The starting design is a nanobody (VHH) of 116 residues directed against a DUF2794 domain-containing protein from Alphaproteobacteria.

Target sequence: MSDVLSFDDHPPARPVLANRPGRDLATIFFDRRELRLILDIYGYMVARGEWRDYAIGQHRDSCTFAVFRRTADGALYRIRKEPALANRQGAYSVVSASGQVLKRGRELAQVLKVFDKKRLRVVD

Starting binder sequence: QLQLVESGGGLVQAGGSLRLSCTASGSQFLMGWFRQGPGKEREFVAVINVDSGKTYYVDSVKGRFTISRDNAKNTLYLQMNSLKSEDTAVYYCAAIADDYTLATYWGKGTRVTVSS

Predicted complex (target, then binder):
């Protein structure tokens, strides 16, 4: 099984919104439009065999969509939202496995274009 | 809870066609098909983004398989043409729920056997 669309159990599997009524007032999450953008690129990268799994992290100051080739190897990338930076360099970023910010900006669709080059260049 | 029910599997000769269906409850961000052949790991076949309609396929099925969705019936399809013996597998419908759980759900599968 080389390609898996999943929110599996090896990260904490507890859905934030389903189980945290009072907590949701204090945590950052991706809204529906943001998730649609993220899952479009996710579907493409799964089809290429590049990404096999994902995990969502939701915290007081940020949220992340982490992508994996194999869970044991750690995340390949994290798509991150930090609302405190919205009026500065931008709330959205893509972070590499080493922690390097590969792209940051105010519009998620534009930040996710960092993966457009990877999609094209992975064709090598 | 999201439920996925596949149908349309069967026995078909090489070169033939089948159409798989998957009826879903609830709302989804992403729907797709996976398959598991004898003695093999489950592999990706095709995916459709429910909102944008964009589709993606594994290279081995491009040009032969078409994924599509009827939004009104909440039903996913896989039209499989020019079938080959290597397409023999149990085909699973999968979806990422359109709620903040983002849980992935799987159907129980439908068997496709391609005889030479």
């Amino acid at each position: 099984m080389s390609d898996v669309l999943s929110f599996d159990d090896h990260p904490p599997a507890r859905p934030v919104l389903a189980n945290r009524p009072g907590r949701d007032l204090a945590t950052i999450f991706f809204d529906r439009r943001e998730l649609r953008l993220i899952l479009d690129i996710y579907g493409y990268m799964v089809a290429r065999g590049e990404w096999r799994d994902y995990a969502i992290g939701q915290h007081r100051d940020s949220c992340t969509f982490a992508v994996f080739r194999r869970t044991a190897d750690g995340a390949l990338y994290r798509i991150r939202k930090e609302p405190a930076l919205a009026n500065r360099q931008g709330a959205y970023s893509v972070v590499s496995a080493s922690g390097q910010v590969l792209k940051r900006g105010r519009e998620l669709a534009q930040v996710l274009k960092v993966f457009d080059k990877k999609r094209l260049r992975v064709v090598d | 809870q999201l439920q996925l029910v596949e149908s349309g599997g069967g026995l078909v000769q090489a070169g033939g066609s089948l159409r798989l269906s998957c009826t879903a409850s609830g709302s989804q961000f992403l729907m797709g098909w996976f398959r598991q052949g004898p003695g093999k790991e489950r592999e990706f076949v095709a995916v459709i983004n429910v909102d944008s309609g964009k589709t993606y396929y594994v290279d081995s099925v491009k040009g032969r398989f078409t994924i599509s969705r009827d939004n009104a019936k909440n039903t996913l399809y896989l039209q499989m043409n020019s079938l080959k013996s290597e397409d023999t597998a149990v085909y699973y419908c999968a979806a990422i729920a359109d709620d903040y759980t983002l849980a992935t759900y799987w159907g129980k599968g439908t068997r496709v056997t391609v005889s030479s």

All structures and binding effects described here are computed, and none has been measured. Residues are numbered sequentially along each chain, without an antibody numbering scheme.

The binder sits along a helical stretch of the target. Binder F29 rests against target R32, L35, R36 and L39, while binder F44, V47 and Y56 cover the patch formed by target G43, Y44, V46 and A47. Binder D98, D51 and K54 form salt bridges with target R32, R36 and D40, respectively. Binder I96, L102 and T104 reach the neighbouring strand that carries target Y54 and I56.

Each mutant is made from, and compared with, the best design so far, called the reference. Initially this is the starting design.

## Mutant 1: Y56R

The binder replacement Y56R is far inferior by the score. The tyrosine hydrogen-bonds to target D40 and lies against G43, Y44 and A47, whereas the mutant cannot be placed reliably. A flexible, charged side chain is probably a poor substitute for a flat ring on this largely nonpolar patch.

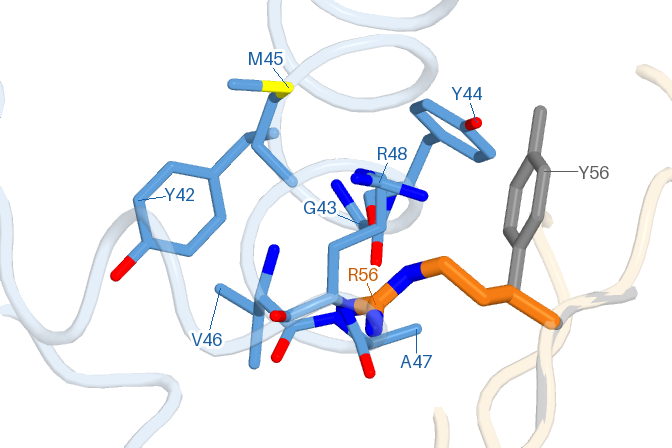
Y56R is laid onto the earlier design's pose, with the old side chain gray, the new one orange and target residues including G43, Y44 and A47 blue. Dashes in these pictures mark polar contacts in a single prediction; the text follows the consensus of the predictions, so the two can differ.

## Mutant 2: A103S

With A103S, the modelled interaction is essentially unchanged, and the reference stays. The alanine has no consistent target contact, and the serine only grazes target Y54. The pose shifts, separating binder Y100 from target D31 and L35, and binder T104 from target S6.

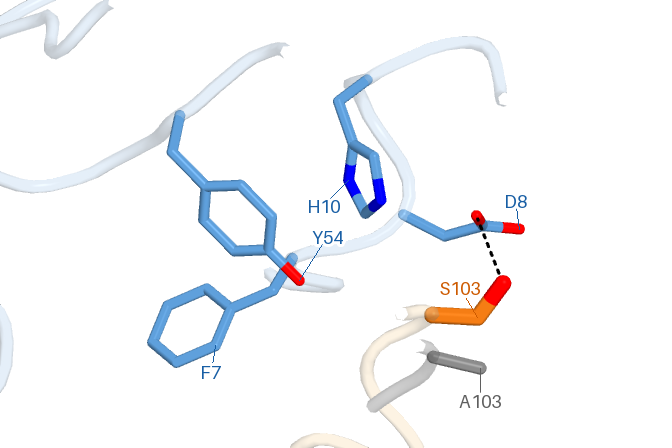
A103S is shown with target F7, D8, H10 and Y54.

## Mutant 3: Y100I

Y100I is expected neither to help nor to hurt, and is not retained. The tyrosine touches target F29, D31 and L35, of which isoleucine keeps only F29. The ring's additional contacts therefore seem to contribute little.

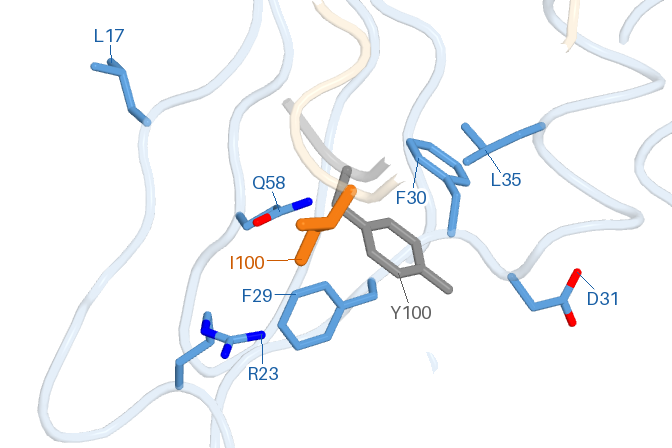
Y100I appears among target residues including F29, D31 and L35.

## Mutant 4: L30Q and D51A

Together, L30Q and D51A score about level with the reference, which stands. Binder L30 only brushes the helix, while Q30 hydrogen-bonds to the backbone of target L39. A51 still touches target R36 but cannot form the salt bridge. Binder N49 and D98 gain hydrogen bonds to target D40 and R32, and binder Y100 leaves target L35. These gains and losses may cancel.

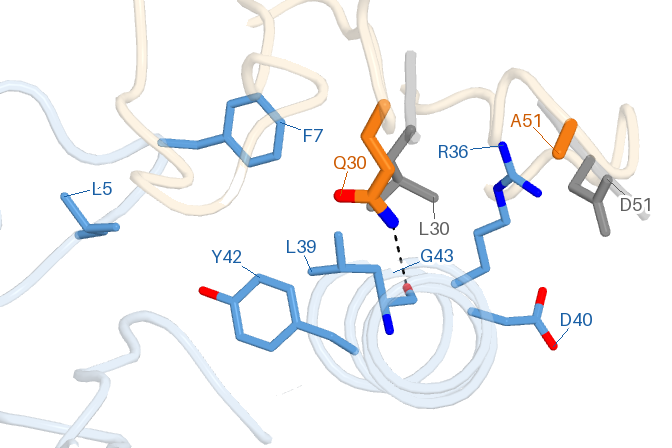
L30Q and D51A are shown with target R36, L39, D40 and Y42.

## Mutant 5: Y56L and I96L

Combining Y56L with I96L makes the modelled interaction much weaker. In the reference, binder Y56 lies on the helix and binder I96 meets target L39 and Y54. The mutant has no dependable pose, and this pair alone cannot show which replacement is responsible.

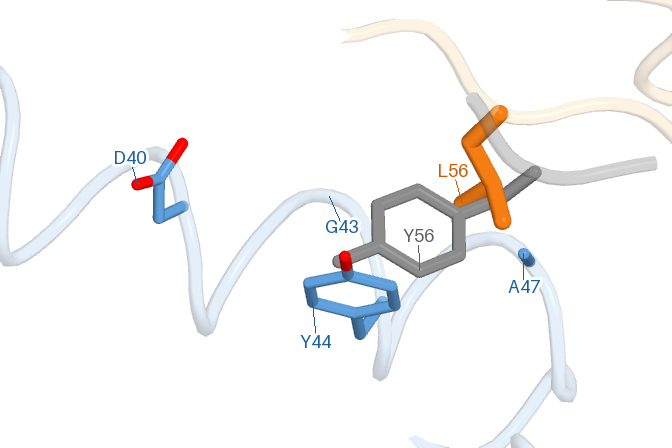
Y56L is shown with target D40, G43, Y44 and A47.

## Mutant 6: L102W

L102W makes no appreciable difference to the score and is set aside. Like leucine, tryptophan contacts target L35 and I56 and keeps a backbone hydrogen bond to Y54. In a shifted pose, binder N49 and S52 gain hydrogen bonds to target D40, while binder D51 loses its salt bridge and Y100 some of its packing. The larger side chain appears to be accommodated without net benefit.

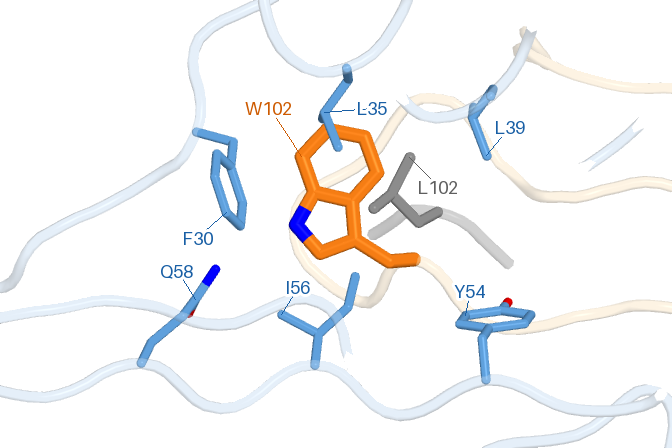
L102W is drawn beside target L35, Y54 and I56.

## Mutant 7: Y56L

On its own, Y56L is expected to hurt greatly. No reliable pose emerges, so this replacement suffices for a loss like that of mutant 5. Leucine is hydrophobic but lacks both the broad ring and the hydroxyl that can bond to target D40, suggesting that hydrophobicity alone is insufficient here.

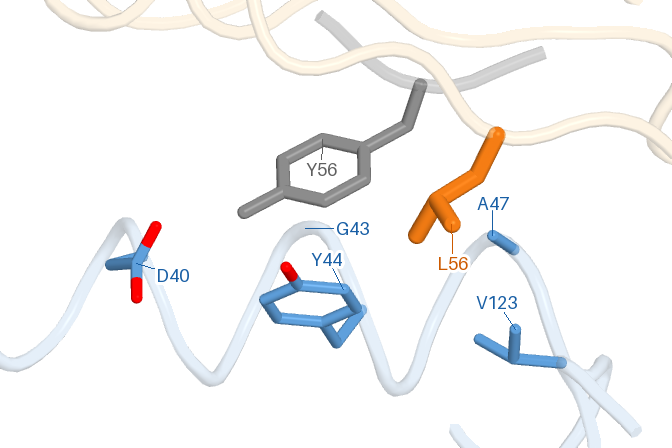
Y56L appears with target D40, G43, Y44, A47 and V123.

## Mutant 8: S52N and Y56L

The pair S52N and Y56L is far inferior by the score. Binder S52 makes only marginal contact with target D40, and the mutant's placement is too uncertain to assign contacts to N52. The longer polar side chain evidently does not make up for the missing tyrosine.

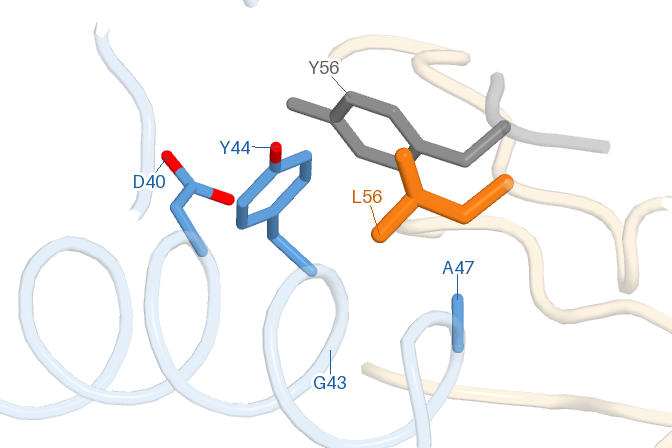
Target D40, G43, Y44 and A47 are drawn around Y56L.

## Mutant 9: L30V and Y100M

With L30V and Y100M, the modelled interaction gets weaker. Binder V30 settles against target L39, which leucine only skims, while M100 keeps target F29 but loses D31 and L35. The pose moves, and binder S52 gains a hydrogen bond to target D40. That may be outweighed by the loss of the binder's D51 salt bridge and of packing by its I96 and T104 against target L39 and S6.

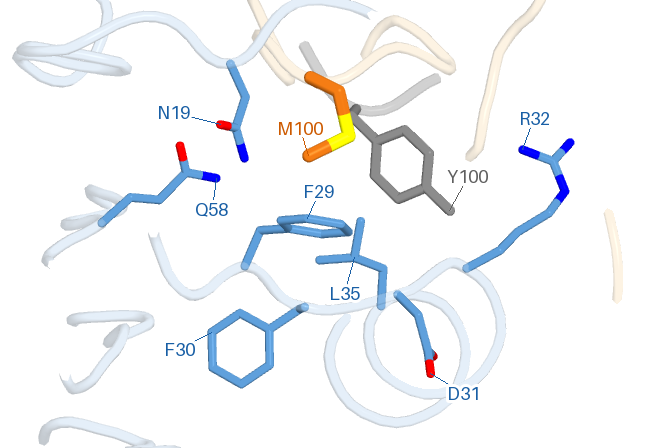
Y100M is shown with target F29, D31, R32 and L35.

## Mutant 10: F29D

F29D is expected to hurt severely. The binder's phenylalanine fits among target R32, L35, R36 and L39, and with aspartate no trustworthy pose is found. Although two arginines might seem to invite an acid, the site probably needs nonpolar bulk against the leucines and the arginines' aliphatic stems.

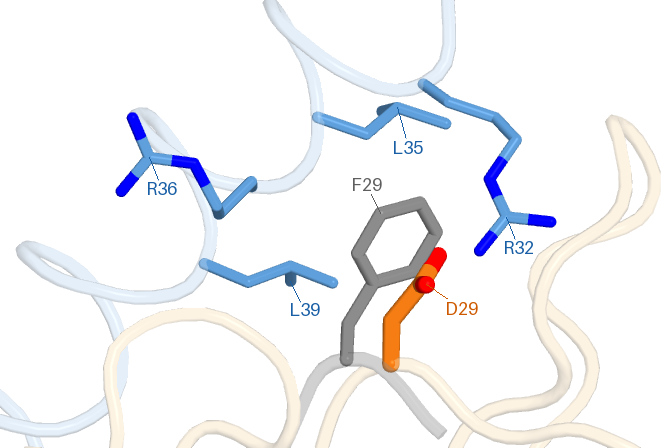
F29D is drawn with target R32, L35, R36 and L39.

## Mutant 11: Y100R and T101N

The mutant carrying Y100R and T101N is superior by the score and becomes the reference. R100 gives up the tyrosine's packing for a light touch on target Q58. Binder position 101 trades glancing contacts with target P15 and A18 for one with I56. These sparse contacts do not explain the gain, and neither replacement can be credited alone.

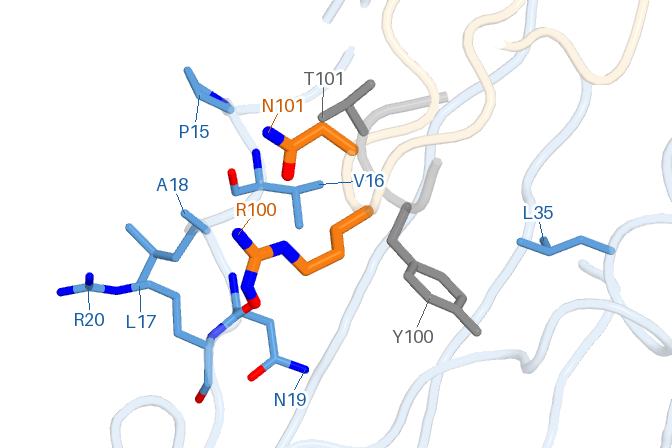
Y100R and T101N appear with target residues including P15, A18 and L35.

## Mutant 12: Y56L

Applied to the new reference, Y56L weakens the modelled interaction. Here the tyrosine covers target G43, Y44 and A47 without a hydrogen bond to D40. Leucine keeps Y44 and A47, but both it and binder V47 lose target G43. The ring thus seems valuable in itself, perhaps because it lies flat where glycine leaves the helix backbone exposed.

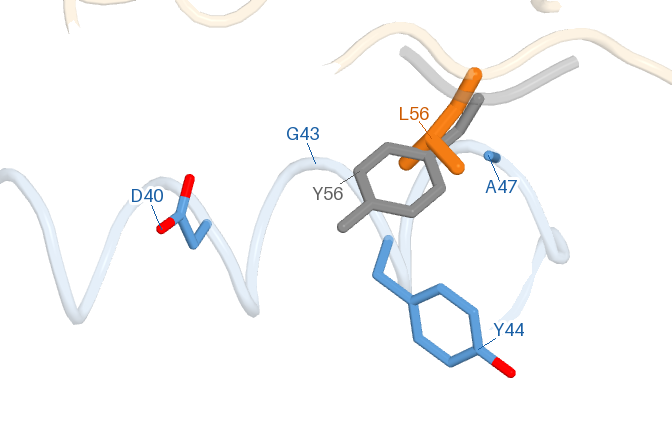
Y56L is seen alongside target D40, G43, Y44 and A47.

## Mutant 13: N49D and L102I

N49D with L102I is far inferior by the score. Binder D49 puts a negative charge close to target D40, where the neutral asparagine makes only light contact. I102 retains target L35 and I56 but loses F65 and Y54, including the backbone hydrogen bond. The pose shifts, and new contacts, such as a salt bridge from binder E41 to target R52, do not compensate. Both repulsion and poorer packing are plausible causes.

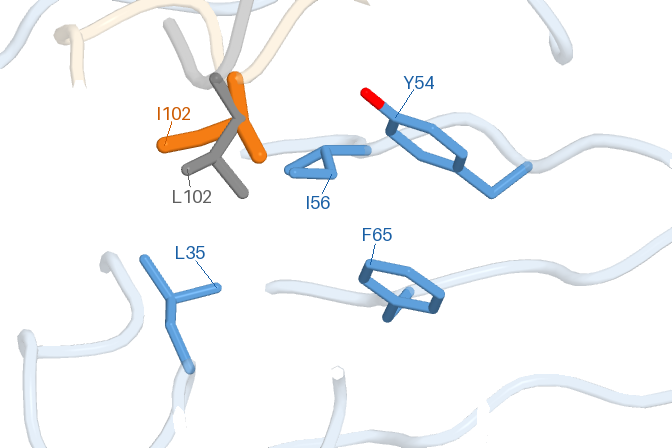
L102I is shown with target L35, Y54, I56 and F65.

## Mutant 14: A103S

When A103S joins R100 and N101, the modelled interaction gets much stronger, and this mutant becomes the reference. Serine again just reaches target Y54, where alanine has no stable contact. Elsewhere, binder L30 gains packing against target Y42, and binder S52 against target R36. These small changes hardly explain so large a gain, but the contrast with mutant 2 suggests that the effect depends on the surrounding loop.

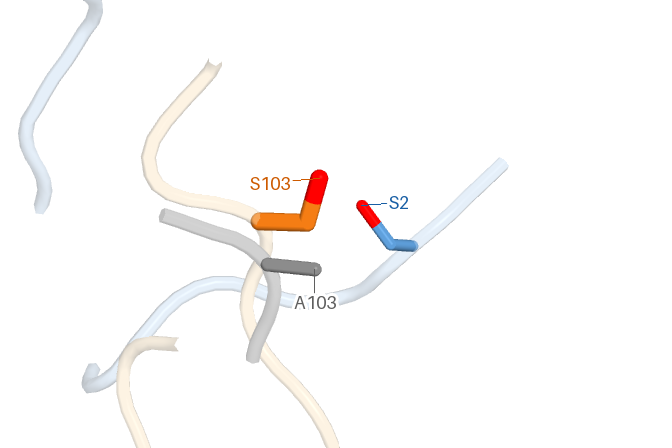
A103S is drawn with target S2.

## Mutant 15: D51Y and R100E

Introducing D51Y and R100E is expected to hurt. Binder Y51 stays against target R36 but forfeits the salt bridge that D51 makes, in this reference, with target R32. E100 has no lasting contact, whereas R100 has a backbone hydrogen bond to target Q58. The pose also shifts, rearranging contacts along the helix. The lost polar links may be responsible, though the two replacements cannot be separated.

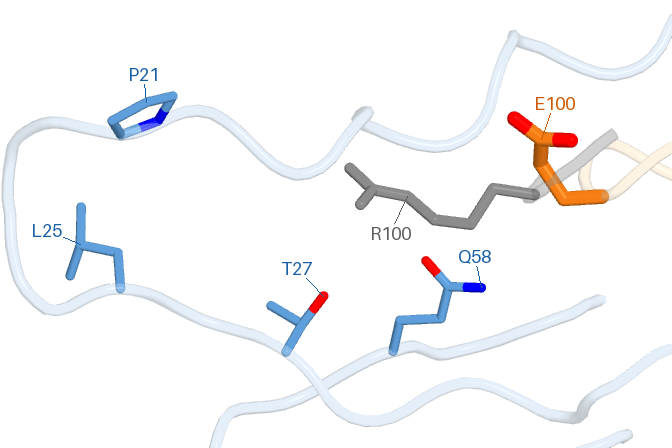
R100E appears with target P21, L25, T27 and Q58.

## Mutant 16: L102Q

By the score, L102Q is inferior to the reference. Glutamine preserves the contacts with target L35 and I56 and the backbone hydrogen bond to Y54, but loses F65. Binder L30 also leaves target Y42, and binder R100 loses its bond to target Q58. A polar amide probably suits this hydrophobic site less well than leucine.

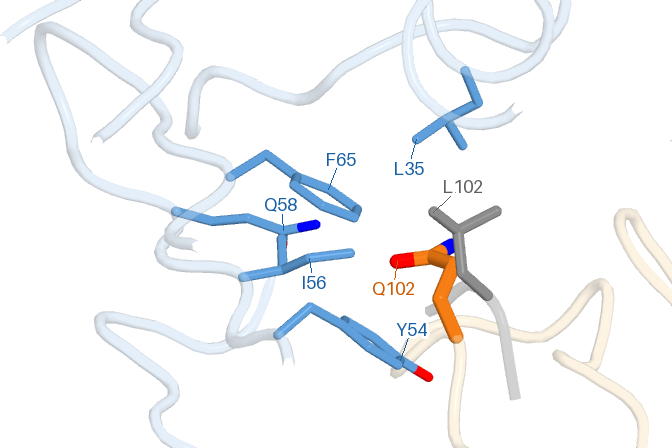
L102Q is shown with target L35, Y54, I56, Q58 and F65.

## Mutant 17: F29L

F29L is expected to help and is carried forward. Leucine touches the same target residues as phenylalanine does in this reference: R32, L35 and L39. The pose adjusts, bringing binder L30 against target L39 and binder R100 against target Q58. Unlike aspartate, leucine keeps the position nonpolar, and its smaller size may let other residues settle closer.

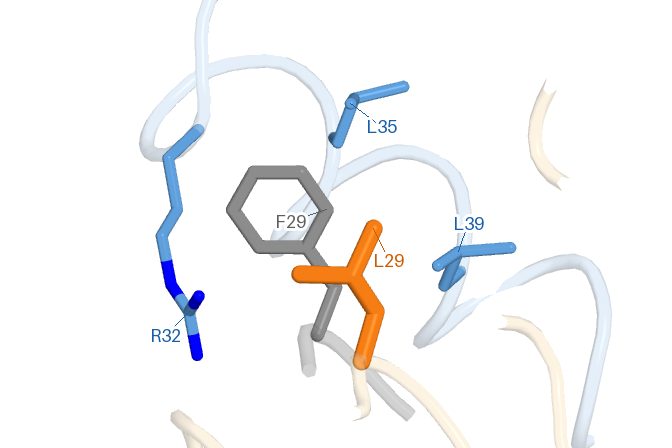
F29L is drawn beside target R32, L35 and L39.

## Final design and target preferences

The best design overall is mutant 17, which carries F29L, Y100R, T101N and A103S and is far superior to the starting design by the score. Its interface is predicted with confidence.

Final binder sequence: QLQLVESGGGLVQAGGSLRLSCTASGSQLLMGWFRQGPGKEREFVAVINVDSGKTYYVDSVKGRFTISRDNAKNTLYLQMNSLKSEDTAVYYCAAIADDRNLSTYWGKGTRVTVSS

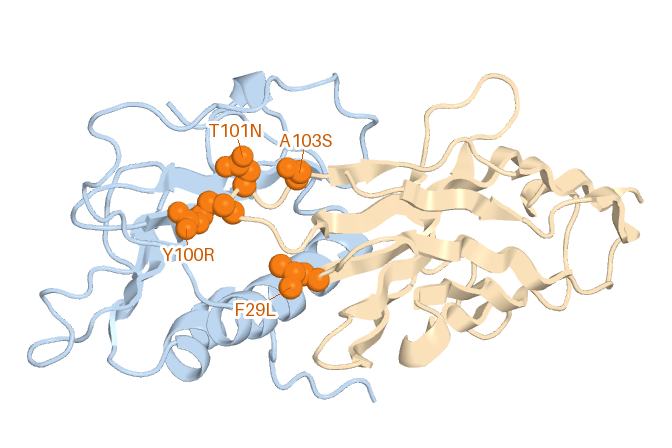
The whole final complex shows the target in pale blue and the binder in pale orange, with side chains that differ from the start as orange spheres.

The predictions favor nonpolar coverage of the target's helical stretch and the adjoining strand. Binder position 56 does best with tyrosine over target G43 and Y44. Position 29 suits a hydrophobic residue against target L35 and L39, with leucine preferred to phenylalanine. Position 102 suits leucine against target L35, I56 and F65, although tryptophan is tolerated in the starting design. In the final model, binder L30, F34, V47, A94, I96, T104 and W106 also surround target F7, a patch these mutants leave largely untested.

Polar partners border this core. Binder S27, D51 and D98 engage target R32, while binder N49, S52 and K54 offer target D40 hydrogen bonds and a positive charge. In the binder loop, R100, N101 and S103 are favored in combination, and position 100 needs no aromatic ring.

The predictions disfavor leucine or arginine at binder position 56, aspartate at 29 and glutamine at 102. With less certainty, because these replacements come only in pairs, they also argue against isoleucine at 102 and against an acid at 100 or at 49, the latter beside target D40.